# Side-chain replacements in a minibinder against protein-UDP acetylgalactosaminyltransferase 7

The starting design was a helical minibinder of 91 residues, modelled against protein-UDP acetylgalactosaminyltransferase 7 from Rhabditida.

Starting design: SRLEEVIRLLYELARKFTEAMASEEPDVEELRRIRRRIVDALKSDPELREEFLRYAEEVRRHPVLDSDAALFFVGITTSTYLFVIGWERNQ

Target, possibly a single domain of the protein: MDEYARYYFIREPQAQKVDPGDLSAQIALKERLHCKPFKWYLDKVAYDVLPSYPFPAENKVWGEARNPHTGKCLDRMGGIPGPLGVNGCHGYGGNQLLRLNVEGQLTQGEWCLTPKGKRVEANHCTKGTIDGPWQYDTETGHIIYTRPRVQECLTVDKPNVGDLTLTRCSPSNPLQKFVWTEFYQR

Predicted starting complex, target first:
């Protein structure tokens, strides 16, 4: 189960840690369940799964993405398609648990966040770089979408109504700074 | 209900998979038949699919991982969930 355990924790990174009492049982279970049995299942029984839905790439950064200036968090709002916006940080994950993977996809749940004009929408993921490239710059706190001639940053626009937009990155704009906080299930 | 039947088949598949892993000669065709019944039901009924997707999301968020069988149930359910999402995307 090692390969499935890797998939599960890529998708649900908040499930990785347990308290000390549960930690040894969880670690022992993970170590017992090398991915050979589940890989066999996917290879021999459910061989249509991976062609239909490839496993996601590893997370580069994940969690609650908070803008310190406004105190608001990125929030995938509504349905699919639906907007990425900001909302009061609640610490429960869900629509505020985002993942940025090594392939440059910015995701929540099974959905990719992609620009539509100056807005960002949640939609079905596509393969390759169409859903990105997104980057996170740890120095500035910018969450960056690169276009051919300009880098645009996620920017809190109207925090009281939850609006988020893409605007040209500016080193000193506090509305473009995000701090990621990993959180774990209790 | 039809969702309860799908869940029952997922448990049966997990149990049979556990037995297959203890066998030197696993019955792959039995596993494929059980899975085919699950997949065919989900393909044929949009309301069942929607109910299943909600159920499977809950399983992923709150997994019971206290045994090999429970872990396999979560894995099988999750892989079926991913298949359905990918299949719908291509319709």
């Amino acid at each position: 189960m090692d390969e499935y355990a890797r998939y599960y924790f890529i998708r649900e990174p908040q499930a990785q840690k347990v308290d000390p009492g549960d930690l040894s049982a969880q670690i022992a279970l993970k170590e017992r369940l090398h991915c050979k049995p589940f890989k066999w299942y996917l290879d021999k029984v459910a061989y249509d799964v991976l062609p239909s839905y490839p496993f996601p790439a590893e997370n580069k950064v994940w969690g609650e993405a908070r803008n310190p200036h406004t105190g608001k968090c990125l929030d995938r709002m509504g349905g699919i398609p639906g907007p990425l916006g900001v909302n009061g940080c609640h610490g429960y994950g869900g629509n505020q648990l985002l993942r940025l993977n090594v392939e440059g996809q910015l995701t929540q749940g099974e959905w990719c966040l992609t620009p539509k004009g100056k807005r960002v929408e949640a939609n079905h993921c596509t393969k390759g770089t169409i859903d990105g490239p997104w980057q996170y710059d740890t120095e500035t706190g910018h969450i960056i979408y690169t276009r051919p001639r300009v880098q645009e940053c996620l920017t809190v626009d109207k925090p009281n109504v939850g609006d988020l937009t893409l605007t040209r990155c500016s080193p000193s704009n506090p509305l473009q700074k995000f701090v990621w906080t990993e959180f774990y299930q209790r | 209900s039809r969702l309860e039947e799908v869940i029952r088949l997922l448990y049966e598949l997990a149990r049979k998979f556990t037995e297959a892993m203890a066998s030197e000669e696993p019955d792959v065709e039995e596993l494929r038949r059980i899975r085919r019944r699950i997949v065919d039901a989900l393909k044929s009924d949009p309301e069942l699919r929607e109910e299943f997707l909600r159920y499977a999301e809950e399983v992923r968020r709150h997994p019971v991982l206290d045994s090999d069988a429970a872990l396999f149930f979560v894995g099988i359910t999750t892989s079926t969930y991913l298949f359905v999402i990918g299949w719908e995307r291509n319709q």

Binder helices 1 and 2 lay against target Trp40, Tyr41 and Val45, while helix 3 reached target Arg11 and Glu12. Helix 4 ran across the site from target Arg32, past Tyr53, to His124. All structures and effects described here were predicted computationally, and none was measured.

## R32E+L71M+F83W

Binder Arg32 originally hydrogen-bonded to the backbone of target Lys44, Leu71 touched target Met1 and Leu33, and Phe83 lay on target Asp48, Val49 and Ser52. Replacing them with Glu, Met and Trp left predicted binding about the same, and the starting design was kept. Glu32 lost the backbone bond while Trp83 gained a hydrogen bond to target Asp48, so gains and losses may have cancelled.

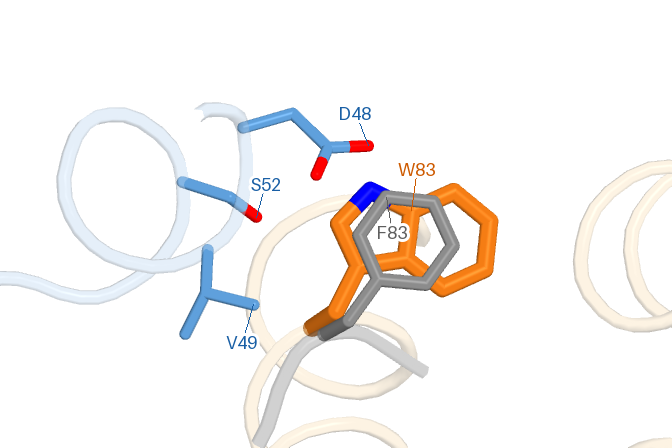
F83W, with the old side chain in gray, the new one in orange, and target Asp48, Val49 and Ser52 in blue. Only one of the repeated predictions is pictured each time, with dashes for its possible hydrogen bonds; the text follows the consensus of the predictions, so the two can differ.

## F17L+L71F+F72R

This mutant altered binder Phe17, which rested on target Phe38, Trp40 and Tyr41, and binder Leu71 and Phe72, both against target Met1. No appreciable change in binding was predicted, and it was set aside. Leu17 lost target Phe38, and the other new residues scarcely reached the target, suggesting that the Met1 contacts contributed little.

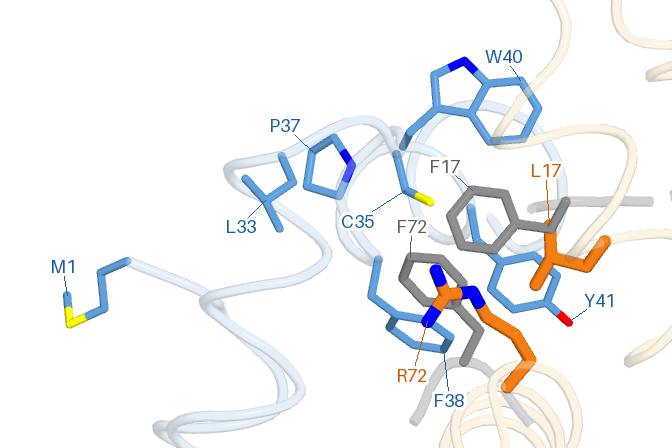
F17L and F72R with target Met1, Cys35, Phe38, Trp40 and Tyr41.

## L65F+L71M+S79I

Binder Leu65 grazed target Leu29, Leu71 met target Met1 and Leu33, and Ser79 touched only target Val49. Together the replacements were predicted to strengthen binding greatly, and this became the best design so far. Ile79 nestled among target Tyr4, Phe38, Tyr41, Leu42 and Val49, Phe65 settled on target Leu29, and Met71 met target Arg32 and Leu33. Filling a hydrophobic pocket previously occupied by a small polar residue probably helped, although no replacement was tested alone.

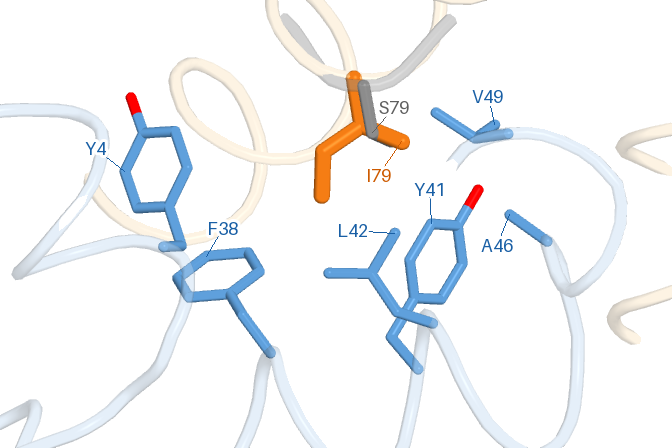
S79I among target Tyr4, Phe38, Tyr41, Leu42 and Val49.

## F83Y+I85R+G86A

In binder helix 4, Phe83 contacted target Asp48, Ile85 lay against target Tyr53, Glu110 and Trp111, and Gly86 skimmed target Ser52 and Tyr53. Predicted binding weakened sharply, so the mutant was dropped. Tyr83 hydrogen-bonded to target Asp48 and Ala86 reached target Tyr53, but Arg85 made almost no contact. The lost aromatic packing may have outweighed those gains.

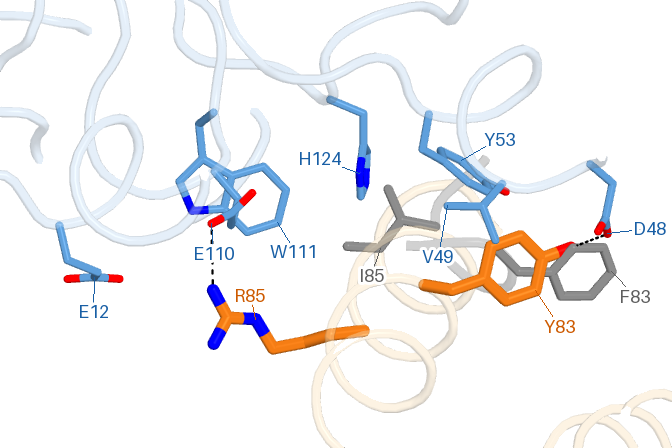
F83Y and I85R with target Asp48, Tyr53, Glu110 and Trp111.

## T78L+F83Y+G86T

Binder Thr78 sat against target Tyr4 and Tyr7, Phe83 against target Asp48, and Gly86 near target Tyr53. The combination was predicted to weaken binding greatly and was discarded. The binder could not be placed reliably, so no contacts could explain the result.

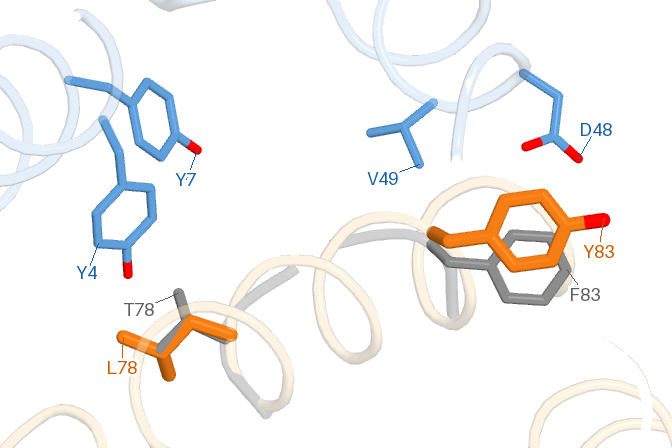
F83Y and T78L with target Tyr4, Tyr7, Asp48 and Val49.

## R60K+I85R

Arg60, in binder helix 3, hydrogen-bonded to target Tyr7 and formed salt bridges with target Glu12 and Glu110, while Ile85 touched target Tyr53, Glu110 and Trp111. Modelled binding was far weaker than for the best design so far, which was retained. Lys60 kept only the Glu110 bridge and Arg85 only the Trp111 contact. Either loss could have mattered.

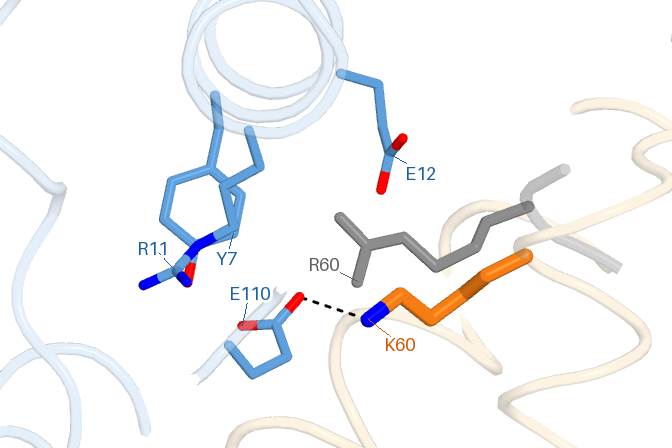
R60K with target Tyr7, Arg11, Glu12 and Glu110.

## R35H+I79S

Binder Arg35 formed a salt bridge with target Asp48, and Ile79 filled the pocket around target Phe38 and Tyr41. These replacements were predicted to weaken binding markedly and were not kept. His35 offered Asp48 a hydrogen bond instead, and Ser79 touched only target Val49. Emptying the pocket was a likely cause, though the lost charge pair may have contributed.

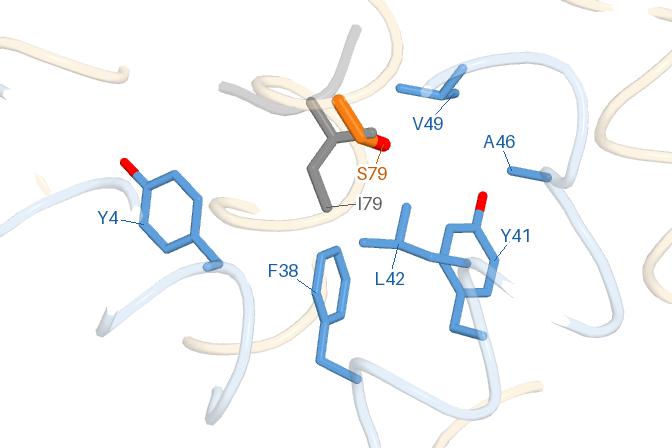
I79S among target Tyr4, Phe38, Tyr41, Leu42 and Val49.

## R60K

Binder Arg60, the partner of target Tyr7, Glu12 and Glu110, was next replaced alone. Predicted binding was essentially unchanged, and arginine stayed. Lys60 preserved the Tyr7 and Glu110 interactions, so the Glu12 bridge appeared dispensable. By inference, the earlier R60K+I85R loss had depended on I85R.

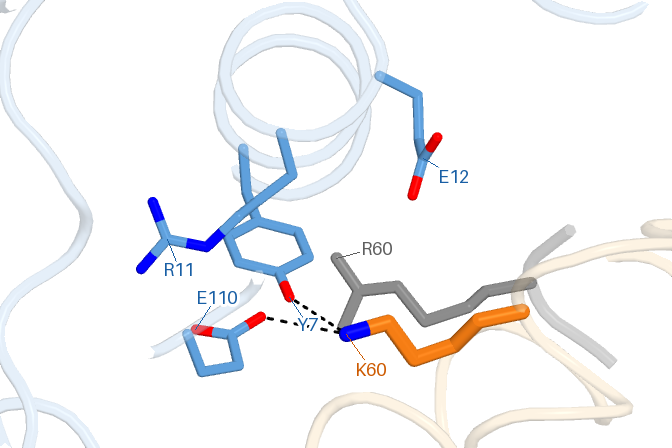
R60K beside target Tyr7, Arg11, Glu12 and Glu110.

## N90D

Asn90, near the end of binder helix 4, only brushed target Ser52. Aspartate was predicted to strengthen binding, and the mutant became the best design so far. Asp90 lay at the fringe of target Ser52 and Lys127, and binder Arg89 now touched that lysine. The added negative charge plausibly attracted Lys127 and eased its repulsion of Arg89.

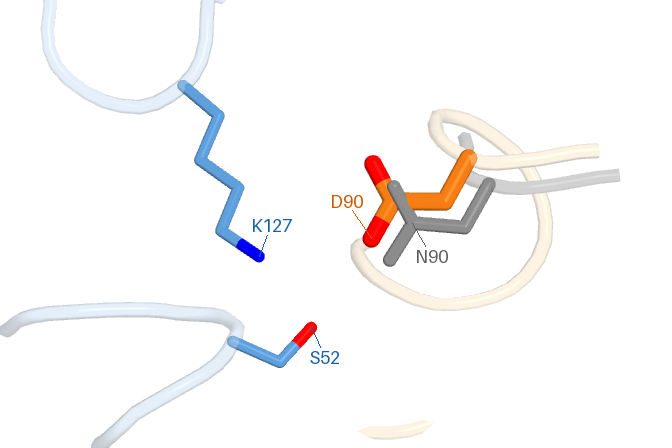
N90D with target Ser52 and Lys127.

## F65L+F72M+G86R

Binder Phe65 leaned on target Leu29, Phe72 covered target Pro37 and Phe38, and Gly86 lay near target Ser52 and Tyr53. A large loss of binding was predicted, and the mutant was dropped. Leu65 and Met72 kept their predecessors' partners, while Arg86 met target Tyr53. Binder Arg89 traded its backbone partner, target Ser52, for Cys125, but the contacts gave no clear explanation.

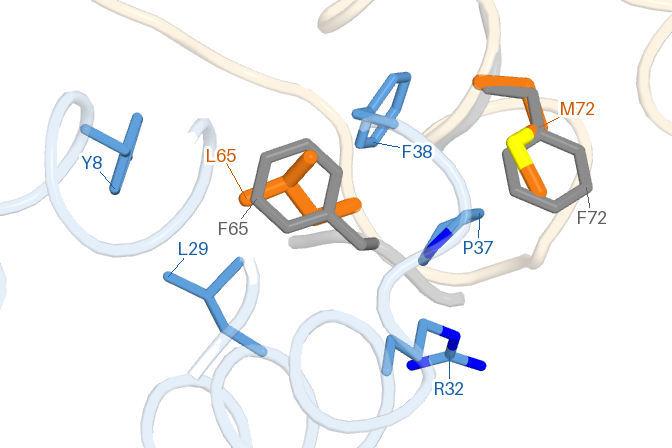
F65L and F72M with target Leu29, Arg32, Pro37 and Phe38.

## L13F+R60E+I85S

Binder Leu13 grazed target Tyr41, Arg60 paired with target Glu12 and Glu110, and Ile85 contacted target Tyr53, Glu110 and Trp111. The mutant was predicted to bind much more weakly and was rejected. Phe13 gained packing on target Tyr41 and Val45, but the binder shifted, Ser85 kept only Tyr53, and Glu60 faced the like charge of Glu12. Repulsion and lost packing probably both contributed.

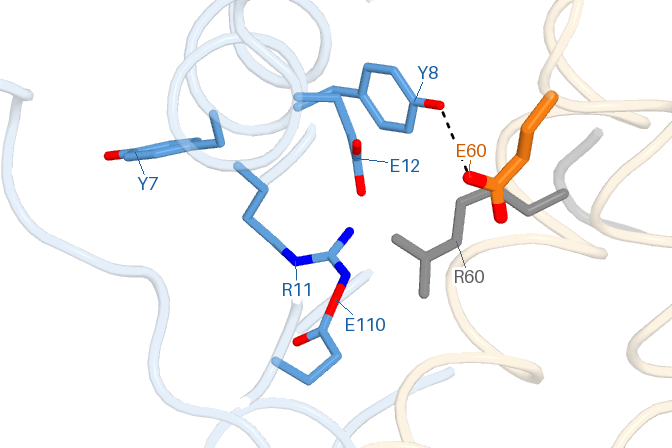
R60E with target Tyr7, Tyr8, Arg11, Glu12 and Glu110.

## R32K+F65Y+L82I

Binder Arg32 bonded to the backbone of target Lys44, Phe65 touched target Leu29, and Leu82 sat among target Tyr7, Tyr53, Phe55 and Glu110. Predicted binding weakened, and none of the replacements was carried forward. Lys32 lost the hydrogen bond, Tyr65 made only glancing contact, and Ile82 exchanged Phe55 and Glu110 for target Arg11. Leucine's shape may have suited that pocket better.

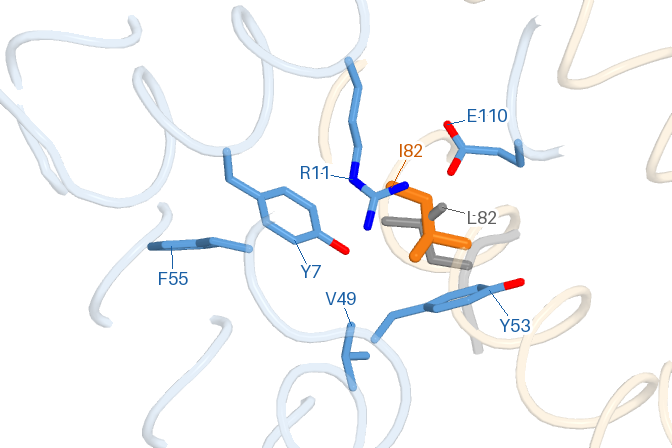
L82I with target Tyr7, Arg11, Tyr53, Phe55 and Glu110.

## R89I

Binder Arg89 hydrogen-bonded to the backbone of target Ser52 and lay along target His124 and Lys127. Isoleucine was predicted to weaken binding substantially, so arginine remained. Ile89 touched only His124. This position apparently favored a long hydrogen-bond donor, even beside a positive charge.

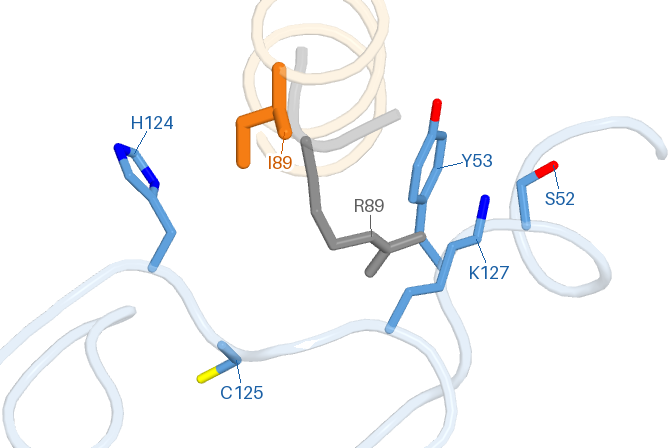
R89I with target Ser52, His124 and Lys127.

## M21W+L82T

Met21, in binder helix 1, rested on target Pro37 and Trp40, and Leu82 occupied the pocket lined by target Tyr7, Tyr53 and Phe55. Computed binding fell steeply, and the pair was discarded. Trp21 left Trp40 for target Cys35, and Thr82 hardly reached the target. Either loss of hydrophobic packing could have been responsible.

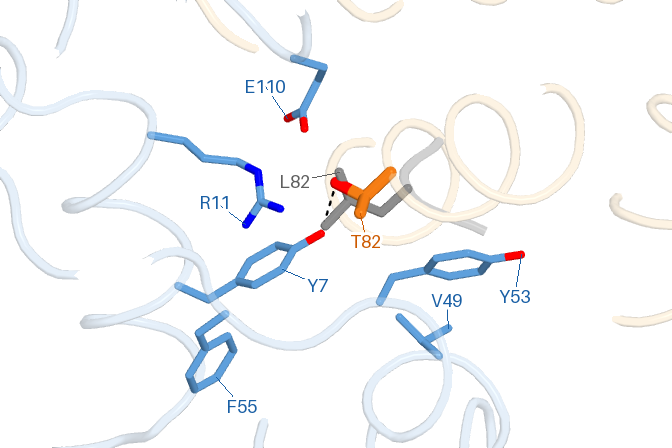
L82T with target Tyr7, Tyr53, Phe55 and Glu110.

## F17Y+F83H+E88F

Binder Phe17 contacted target Pro37, Phe38, Trp40 and Tyr41, Phe83 met target Asp48 and Val49, and Glu88 skimmed target His124. The replacements were predicted to weaken binding greatly and were not adopted. Tyr17 bonded to the Tyr41 backbone but lost Pro37 and Phe38, His83 moved from Asp48 to target Tyr53, and Phe88 lay on His124. More polar rings may have fitted binder positions 17 and 83 poorly.

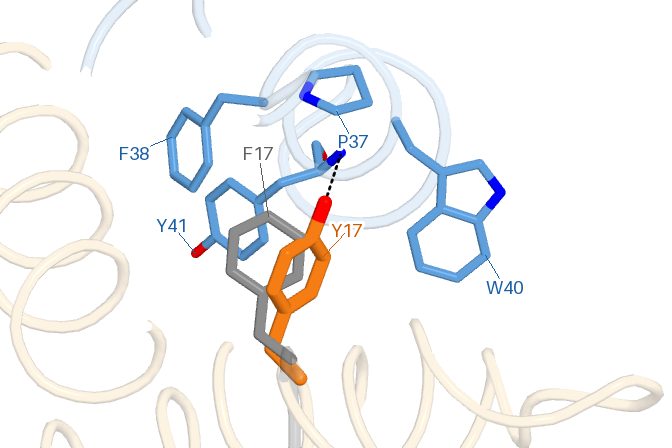
F17Y with target Pro37, Phe38, Trp40 and Tyr41.

## R60F+F65D

Binder Arg60 paired with target Glu12 and Glu110 but also lay close to the positive target Arg11, while Phe65 touched target Leu29. Stronger binding was predicted, making this the best design so far. Phe60 packed against target Tyr7, Tyr8, Arg11 and Glu12, binder Glu57 gained a salt bridge to Arg11, and Asp65 had no stable contact. Aromatic packing and relief of repulsion may have outweighed the lost salt bridges, although neither replacement was isolated.

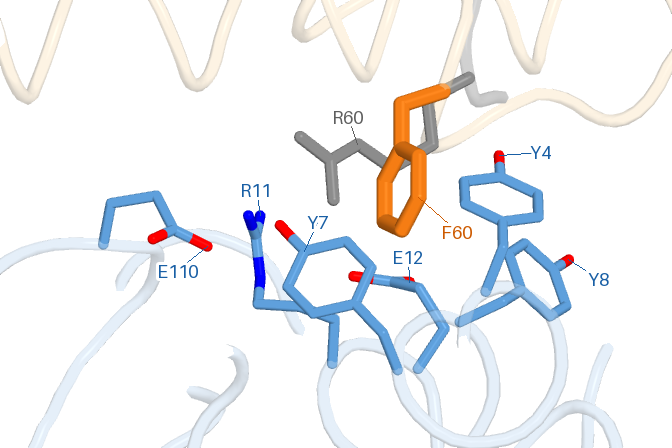
R60F with target Tyr7, Tyr8, Arg11, Glu12 and Glu110.

## M21W+M71W+G86Y

Binder Met21 touched target Pro37 and Trp40, Met71 touched target Arg32 and Leu33, and Gly86 grazed target Tyr53. Enlarging them was predicted to weaken binding severely, and the mutant was dropped. Trp21 kept the same partners, Trp71 reached target Tyr4, Tyr8 and Phe38, and Tyr86 hydrogen-bonded to target Asp48. These added contacts did not explain the loss, though crowding was a possibility.

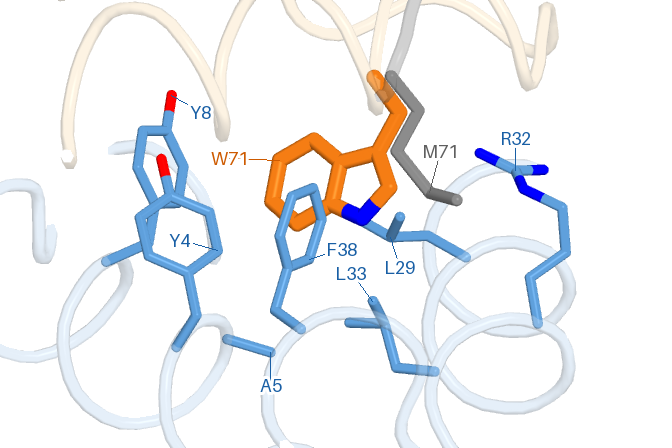
M71W with target Tyr4, Tyr8, Arg32, Leu33 and Phe38.

## F17L+E24D+F60K

Binder Phe17 lay on target Pro37, Phe38, Trp40 and Tyr41, loop residue Glu24 had no lasting contact, and Phe60 covered target Tyr7, Tyr8, Arg11 and Glu12. Predicted binding was far weaker, and the best design so far stood. Leu17 lost Pro37 and Phe38, Asp24 remained free, and Lys60 formed salt bridges with target Glu12 and Glu110. These apparently did not repay the loss of the aromatic rings, although F17L had been tolerated in an earlier combination.

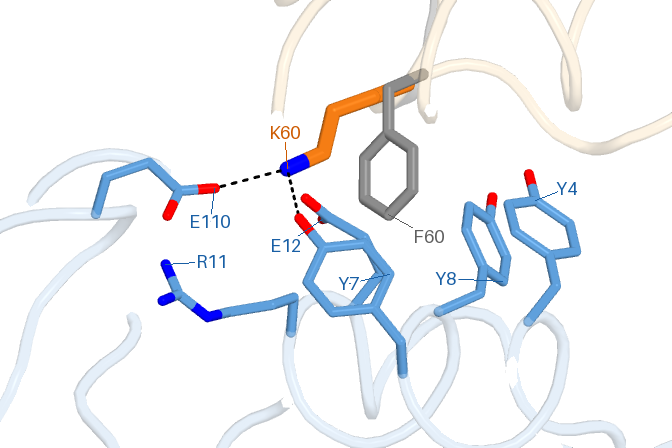
F60K with target Tyr7, Tyr8, Arg11, Glu12 and Glu110.

## R60F+L65D+L71M+S79I+N90D

The best design overall carried these replacements relative to the start. It was predicted to bind far more strongly, with a confidently modelled interface.

Final design: SRLEEVIRLLYELARKFTEAMASEEPDVEELRRIRRRIVDALKSDPELREEFLRYAEEVFRHPVDDSDAAMFFVGITTITYLFVIGWERDQ

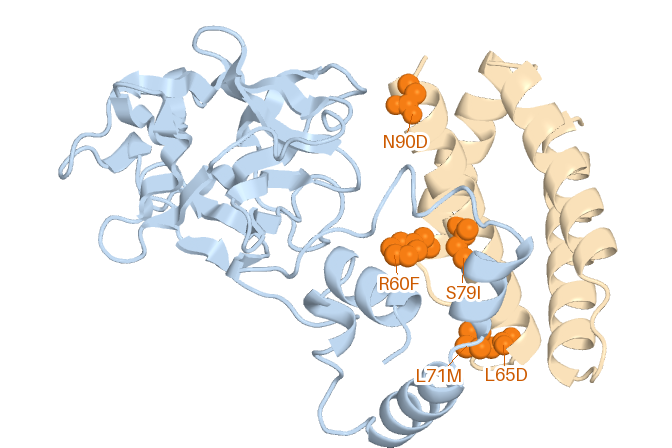
The final complex, with the target in pale blue, the binder in pale orange and side chains that differ from the start as orange spheres.

The predictions favored a hydrophobic ridge on binder helix 4: Ile79 in the pocket of target Phe38, Tyr41, Leu42 and Val49, Leu82 against target Tyr7, Tyr53 and Phe55, and Ile85 against target Tyr53 and Trp111. Binder Phe17, Met21 and Phe72 added nonpolar cover between target Pro37 and Tyr41. At binder position 60, beside target Arg11, lysine matched arginine, and phenylalanine improved on it when accompanied by Asp65.

Around this core, the favored design used charged side chains. Binder Arg89 hydrogen-bonded to target Ser52, and binder Asp90 paired with target Lys127, both choices supported by single replacements. Binder Arg35, Glu57 and Asp68 formed salt bridges with target Asp48, Arg11 and Arg32, respectively.

The predictions disfavored isoleucine at binder position 89, small polar residues at 79, 82 or 85, arginine at 85, glutamate at 60, and every tested replacement of Gly86. Most of these cautions came from combined replacements and were therefore tentative, but they pointed to keeping the hydrophobic pockets filled without adding bulk beside them.